A glutamate stands out from a helical face rich in leucine and isoleucine on the target, a bacterial bAvd family protein associated with a diversity-generating retroelement. The binder is a nanobody, and both chains are numbered sequentially. All structures and binding effects here are model predictions, so experiments could show something different.

Target: MHQFKELKVWNNTRLLVKEIYIHTESFPKEEVFGLTNQIRRSAISISSNIAEGCGRESSIEFARFLDLANGSAFELESQLILANDLNFLSDTDF

Starting nanobody: QVQLVESGGGLVQPGRSLRLSCAASGYIFSFAIYAWYRQAPGKQRELVASIIGNSLKRYADSVKGRFTISRDNGKNTVYLQMNSLKPEDTAVYYCNVRNSDYWGQGTQVTVSS

Predicted complex (target, then binder):
Amino acid sequence: MHQFKELKVWNNTRLLVKEIYIHTESFPKEEVFGLTNQIRRSAISISSNIAEGCGRESSIEFARFLDLANGSAFELESQLILANDLNFLSDTDF
Amino acid sequence: QVQLVESGGGLVQPGRSLRLSCAASGYIFSFAIYAWYRQAPGKQRELVASIIGNSLKRYADSVKGRFTISRDNGKNTVYLQMNSLKPEDTAVYYCNVRNSDYWGQGTQVTVSS
């Protein structure tokens, strides 16, 4: 059994990615290669960095990938604020 | 170790409001999904509302427009504002970090005249 599949934090990112795709489904189709893509990429990067960190031999390298995941989380938060500013998200969504 | 403590339940008349709180202690991932569930006697636990981080929210159709989920940035506390309460809202309300085994003990909400 692979280590990252047992991590609660990694499993939480699976649900995060799913929810992000659901919440961005209603975005204007013009944004498929714009803000929608950026938001979805940031969410996926959180998950990918955690999984990659688990493949490293040392705890120092693991921590570095967790730092990258945290950076992607700030990126995602910023992008969601922008989506709200552009009225891509409803009042009940944000 | 994560702990969740719900509060704010009570007995109220129909049409009134309650605000539930969920205080979380311990480390929780910044984009974790907090959820409120409810379980009425003899029924399955159902999702009421969820919030991703401080951002995206979802609601069950039965509470949309009446209930609001929110989170306090500085207190690691999630709220459920329940307006225009109906007898059908009577249940034990639970706070949970989704996709985890961290549950609170629940708080009873009873709506009756």

Each round mutates the template, the best design so far, and is compared with it.

## Round 1

With leucine in place of Lys57 and glutamine in place of Tyr59, the nanobody ranks far worse. These CDR2 residues normally meet a target loop: Lys57 pairs backbones with Asp93 and touches Phe94, while Tyr59 rests on Thr92. The variant has no reliable pose, leaving the cause open.

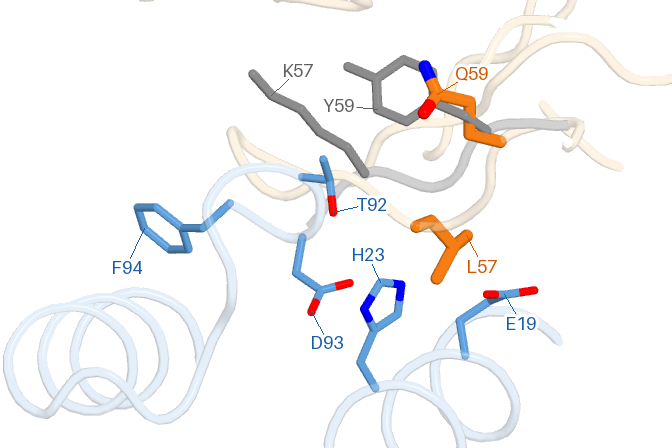
Leu57 and Gln59 overlaid on the template pose near target Thr92, Asp93 and Phe94, with old side chains gray, new ones orange and target residues blue. These views use one predicted model apiece and draw its polar contacts as dashes; the text follows the consensus of the predictions, so the two can differ.

## Round 2

Glycine in place of Phe31, glutamate in place of Ile33 and methionine in place of Ile52 are strongly disfavored by the calculation. No dependable pose emerges. Losing the CDR1 ring that covers target Leu16, Ala73, Leu76 and Glu77 may be costly, as may putting charge beside target Leu15.

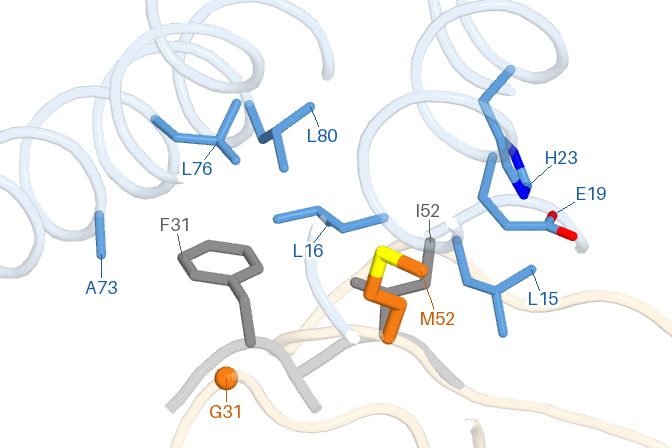
Gly31 and Met52 overlaid near target Leu16, Glu19 and Leu76.

## Round 3

Methionine in place of Ser30, isoleucine in place of Phe31 and asparagine in place of Ile52 underperform badly in silico. Placement is uncertain. Isoleucine may be too small to replace the ring, and asparagine changes the nonpolar surface facing target Glu19.

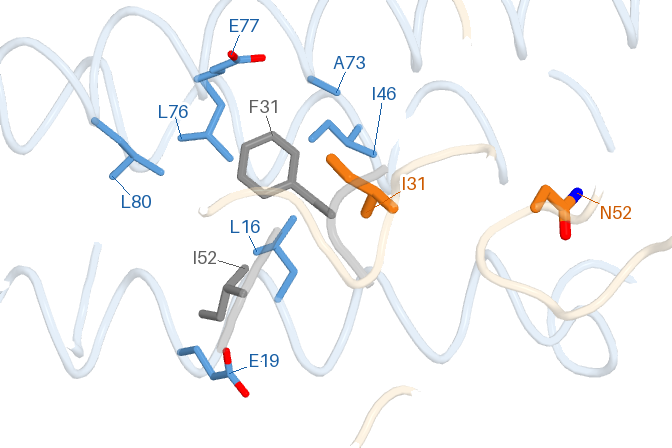
Ile31 and Asn52 near target Leu16, Glu19 and Leu76.

## Round 4

Given serine in place of Phe31 and histidine in place of Asn99, the nanobody is much less likely to bind, by the model. Asn99 in CDR3 had hydrogen-bonded to the target's Asn11 backbone. The pose is unresolved, but the recurring loss of Phe31 suggests its ring matters.

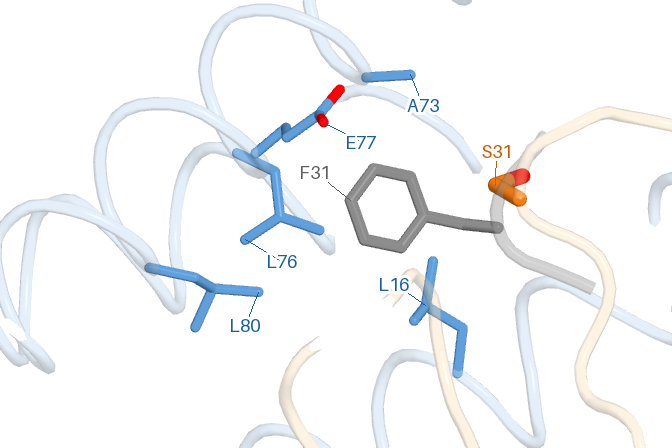
Ser31 overlaid near target Leu16, Ala73 and Leu76.

## Round 5

Threonine in place of Ile52 and asparagine in place of Arg98 rank far worse. Both original residues meet target Glu19, Arg98 through a salt bridge while also lying against Leu15. Smaller polar replacements may cover this patch poorly, though no trustworthy pose confirms it.

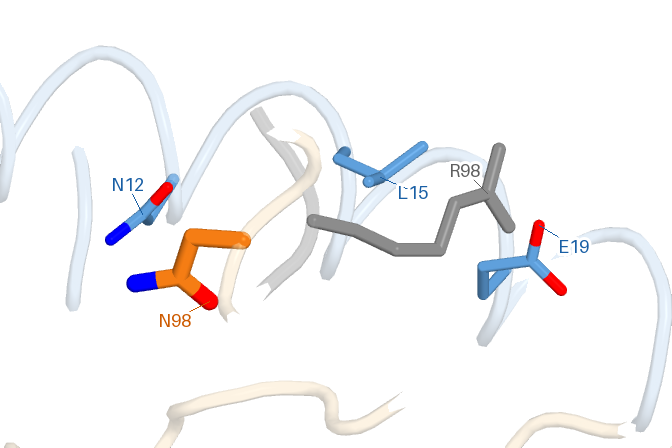
Asn98 overlaid near target Leu15 and Glu19.

## Round 6

With glycine in place of Ile33 and isoleucine in place of Leu56, predicted binding is much weaker. The model cannot settle on a pose. Glycine removes the side chain covering target Leu15, a harsher change than reshaping the one against target His23, Leu80 and Leu89.

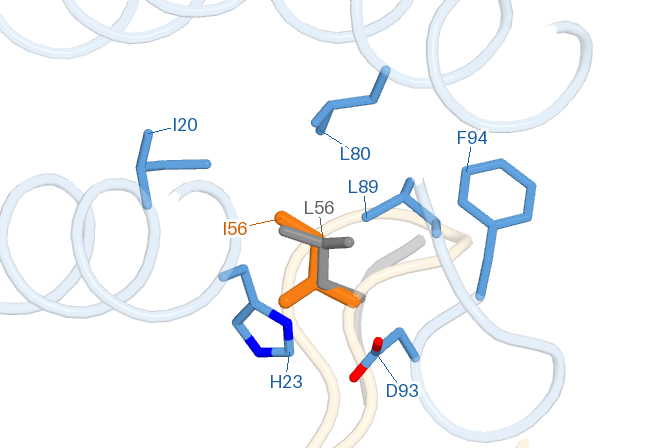
Ile56 overlaid near target His23, Leu80 and Leu89.

## Round 7

The calculation strongly disfavors glutamate in place of Leu56 with proline in place of Tyr59. No convincing pose results. Charge probably suits target Leu80 and Leu89 poorly, and proline could distort the binder strand beside target Thr92.

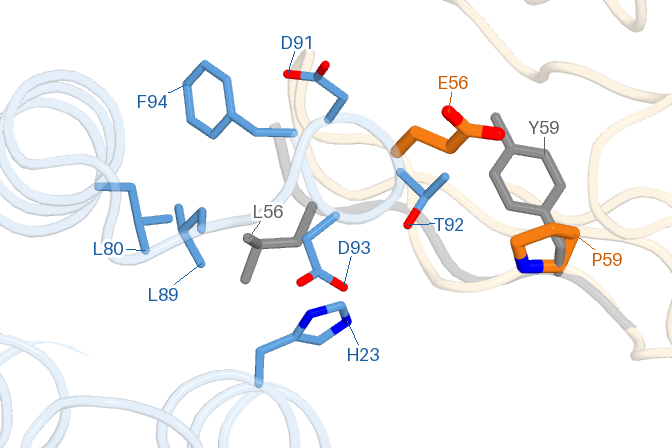
Glu56 and Pro59 overlaid near target Leu80, Leu89 and Thr92.

## Round 8

Proline in place of Ile33 and histidine in place of Lys57 underperform in silico. The contacts they replace, with target Leu15 and with Asp93 and Phe94 respectively, cannot be followed in this uncertain pose. Proline's backbone constraint is one possible cause.

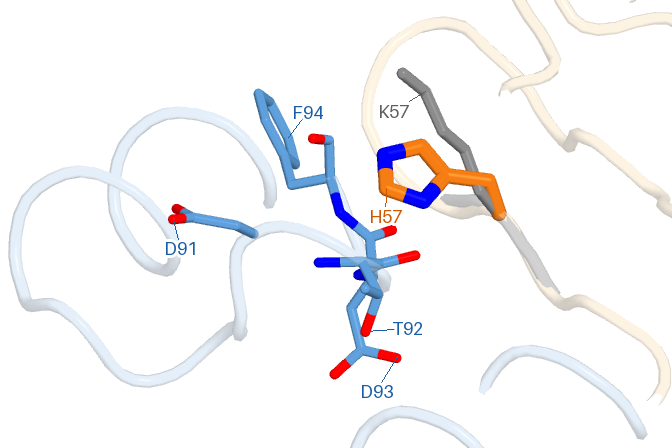
His57 overlaid near target Asp93 and Phe94.

## Round 9

Arginine in place of Ser30, leucine in place of Gly53 and serine in place of Arg58 rank better, becoming the template. Ser30 only grazed the target, whereas Arg30 lies on Phe74 and forms a salt bridge with Glu77. Leu53 adds packing against target Leu76 and Glu77 where glycine had none.

Binder Phe31 also gains target Val9, Thr13 and Ile46, while binder Phe29 leaves Thr13. Together, the gains apparently outweigh losing Arg58's salt bridge to target Glu19 and its packing on His23.

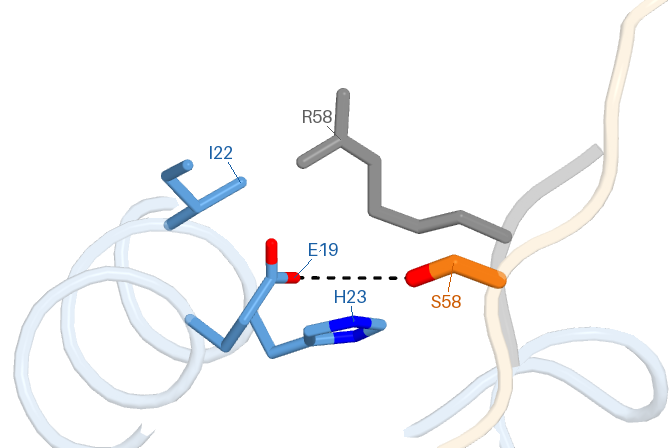
Ser58 near target Glu19, Ile22 and His23.

## Round 10

Valine in place of Phe29, asparagine in place of Ile33 and arginine in place of Ile52 are predicted to bind far more weakly. The originals cover target Val9, Leu66, Leu15, Leu16 and Glu19. Lost nonpolar packing is a plausible explanation, but the variant cannot be placed reliably.

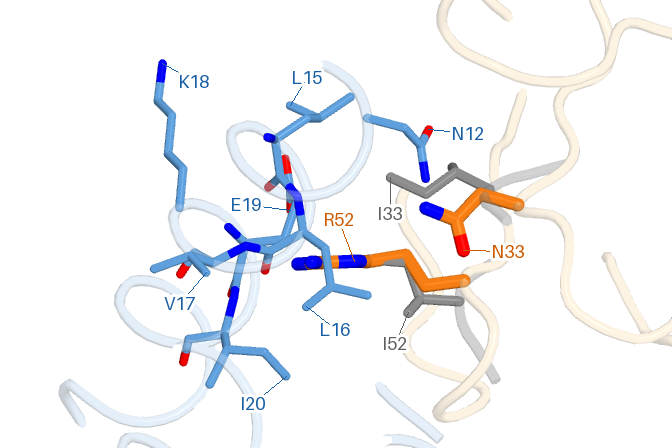
Arg52 and Asn33 overlaid near target Leu15, Leu16 and Glu19.

## Round 11

Valine in place of Ser55 and glycine in place of Asn99 outperform the template in silico and are carried forward. Valine keeps serine's contacts with target Leu80 and Phe94, and is probably a better match for those nonpolar neighbors. Position 99 only brushes the target before and after.

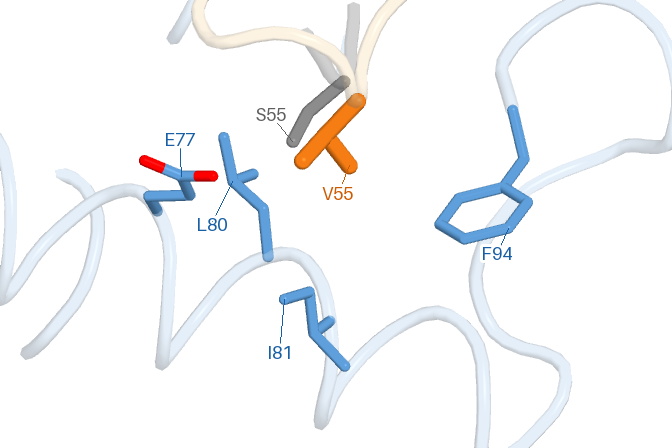
Val55 near target Leu80 and Phe94.

## Round 12

With phenylalanine in place of Ile33 and serine in place of Gly99, the design ranks worse. Phe33 keeps target Leu15 and Leu16 and reaches Glu19, while Ser99 remains peripheral. Binder Arg98 loses its salt bridge to Glu19, perhaps crowded by the ring, and binder Ser58 loses a hydrogen bond to target His23.

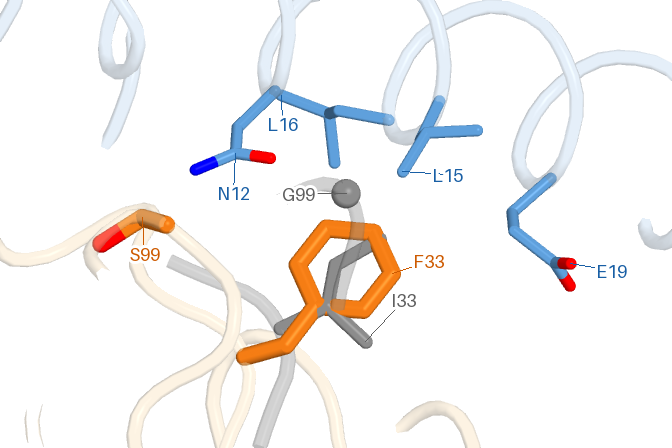
Phe33 and Ser99 near target Asn12, Leu15, Leu16 and Glu19.

## Round 13

Histidine in place of Ala32 and isoleucine in place of Leu56 are favored by the calculation and form the new template. His32 packs against and hydrogen-bonds to target Asn12, where alanine had no lasting contact. Ile56 retains target His23, Leu80 and Leu89 but leaves Asp93.

Binder Tyr27 and Ser50 gain target Val9 and Phe94 respectively, while Ile52 loses Leu16 and Ser58 its bond to His23. Tolerance of Ile56 here points toward Gly33 as the problem in round 6, although the template differs.

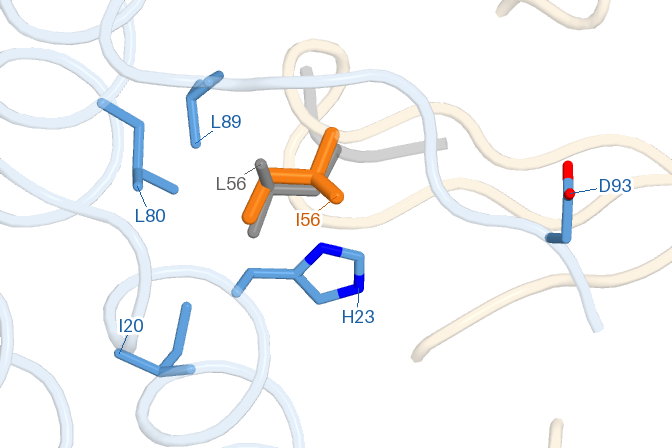
Ile56 near target His23, Leu80 and Leu89.

## Round 14

Glutamine in place of His32 and tryptophan in place of Tyr59 rank about level with the template, which stays. Glutamine reproduces the packing and hydrogen bond at target Asn12. Trp59 makes backbone hydrogen bonds with target Thr92 and Phe94, which tyrosine only skimmed, without a net benefit.

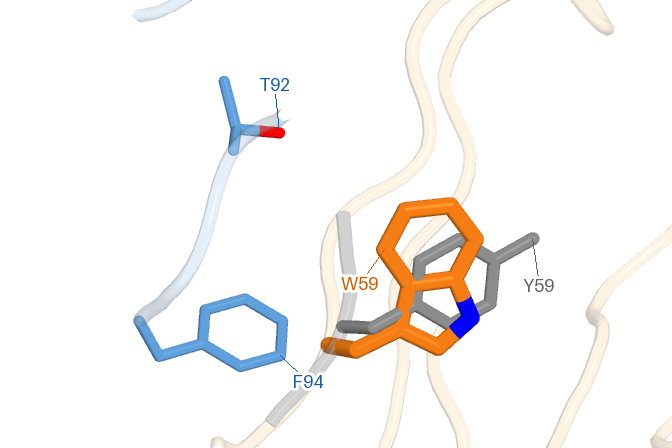
Trp59 near target Thr92 and Phe94.

## Round 15

Isoleucine in place of Val55 and tyrosine in place of Arg98 leave predicted binding essentially unchanged and are not kept. Ile55 extends from target Leu80 to Ile81. Tyr98 gives up the Glu19 salt bridge and most contact with Leu15, while binder Phe31 and Ile33 lose Ile50 and Leu15 respectively. Gains and losses may cancel.

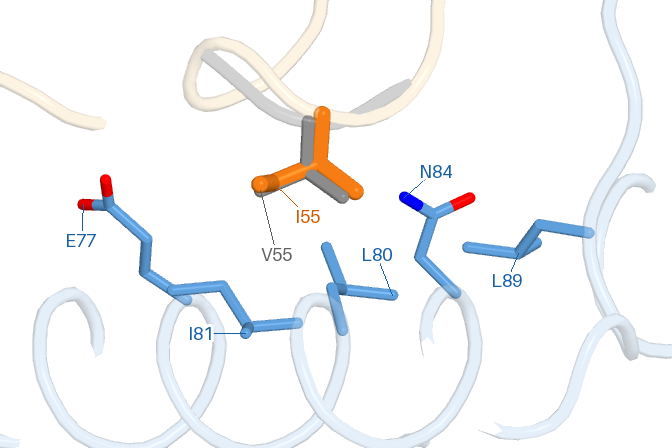
Ile55 near target Leu80 and Ile81.

## Round 16

With valine in place of Tyr27, arginine in place of Ser50 and leucine in place of Ser58, the design underperforms sharply in silico. Val27 loses target Lys5 and Val9, and Arg50 trades Phe94 for a glancing contact with Glu19. Leu58 adds target His23 and Thr92 to Phe94, apparently too little to offset these losses and those of binder His32 at Asn12 and Ile56 at Leu89.

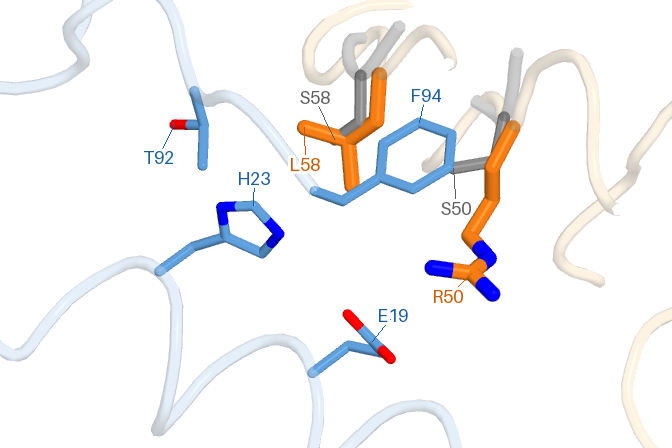
Leu58 and Arg50 near target Glu19, His23, Thr92 and Phe94.

## What the target wants

The best design comes from round 13. It ranks far better than the start and has a confidently modelled interface.

Final nanobody: QVQLVESGGGLVQPGRSLRLSCAASGYIFRFHIYAWYRQAPGKQRELVASIILNVIKSYADSVKGRFTISRDNGKNTVYLQMNSLKPEDTAVYYCNVRGSDYWGQGTQVTVSS

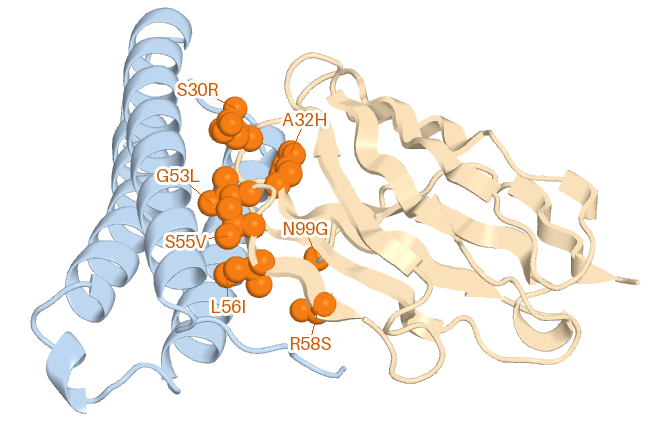
The final complex, with the target pale blue, the binder pale orange and side chains that differ from the start as orange spheres.

The predictions favor broad nonpolar coverage of the target's helices, though every mutation was tested in combination. In CDR1, that means aromatics at 27, 29 and especially 31, around target Val9, Leu66, Ile46 and Ala73, plus Ile33 on Leu15 and Leu16. In CDR2, it means aliphatic residues at 52, 53, 55 and 56, spanning target Glu19, Leu76, Leu80 and Leu89, with serines at 50 and 58 beside Phe94.

Polar partners complete the modelled interface: Arg30 for target Glu77, histidine or glutamine at 32 for Asn12, and Arg98 for Glu19, although that last bridge appears dispensable alongside Ile55. The calculations argue against replacing Phe31, Ile33 or Ile52, adding charge at 56, or enlarging both serines while trimming Tyr27.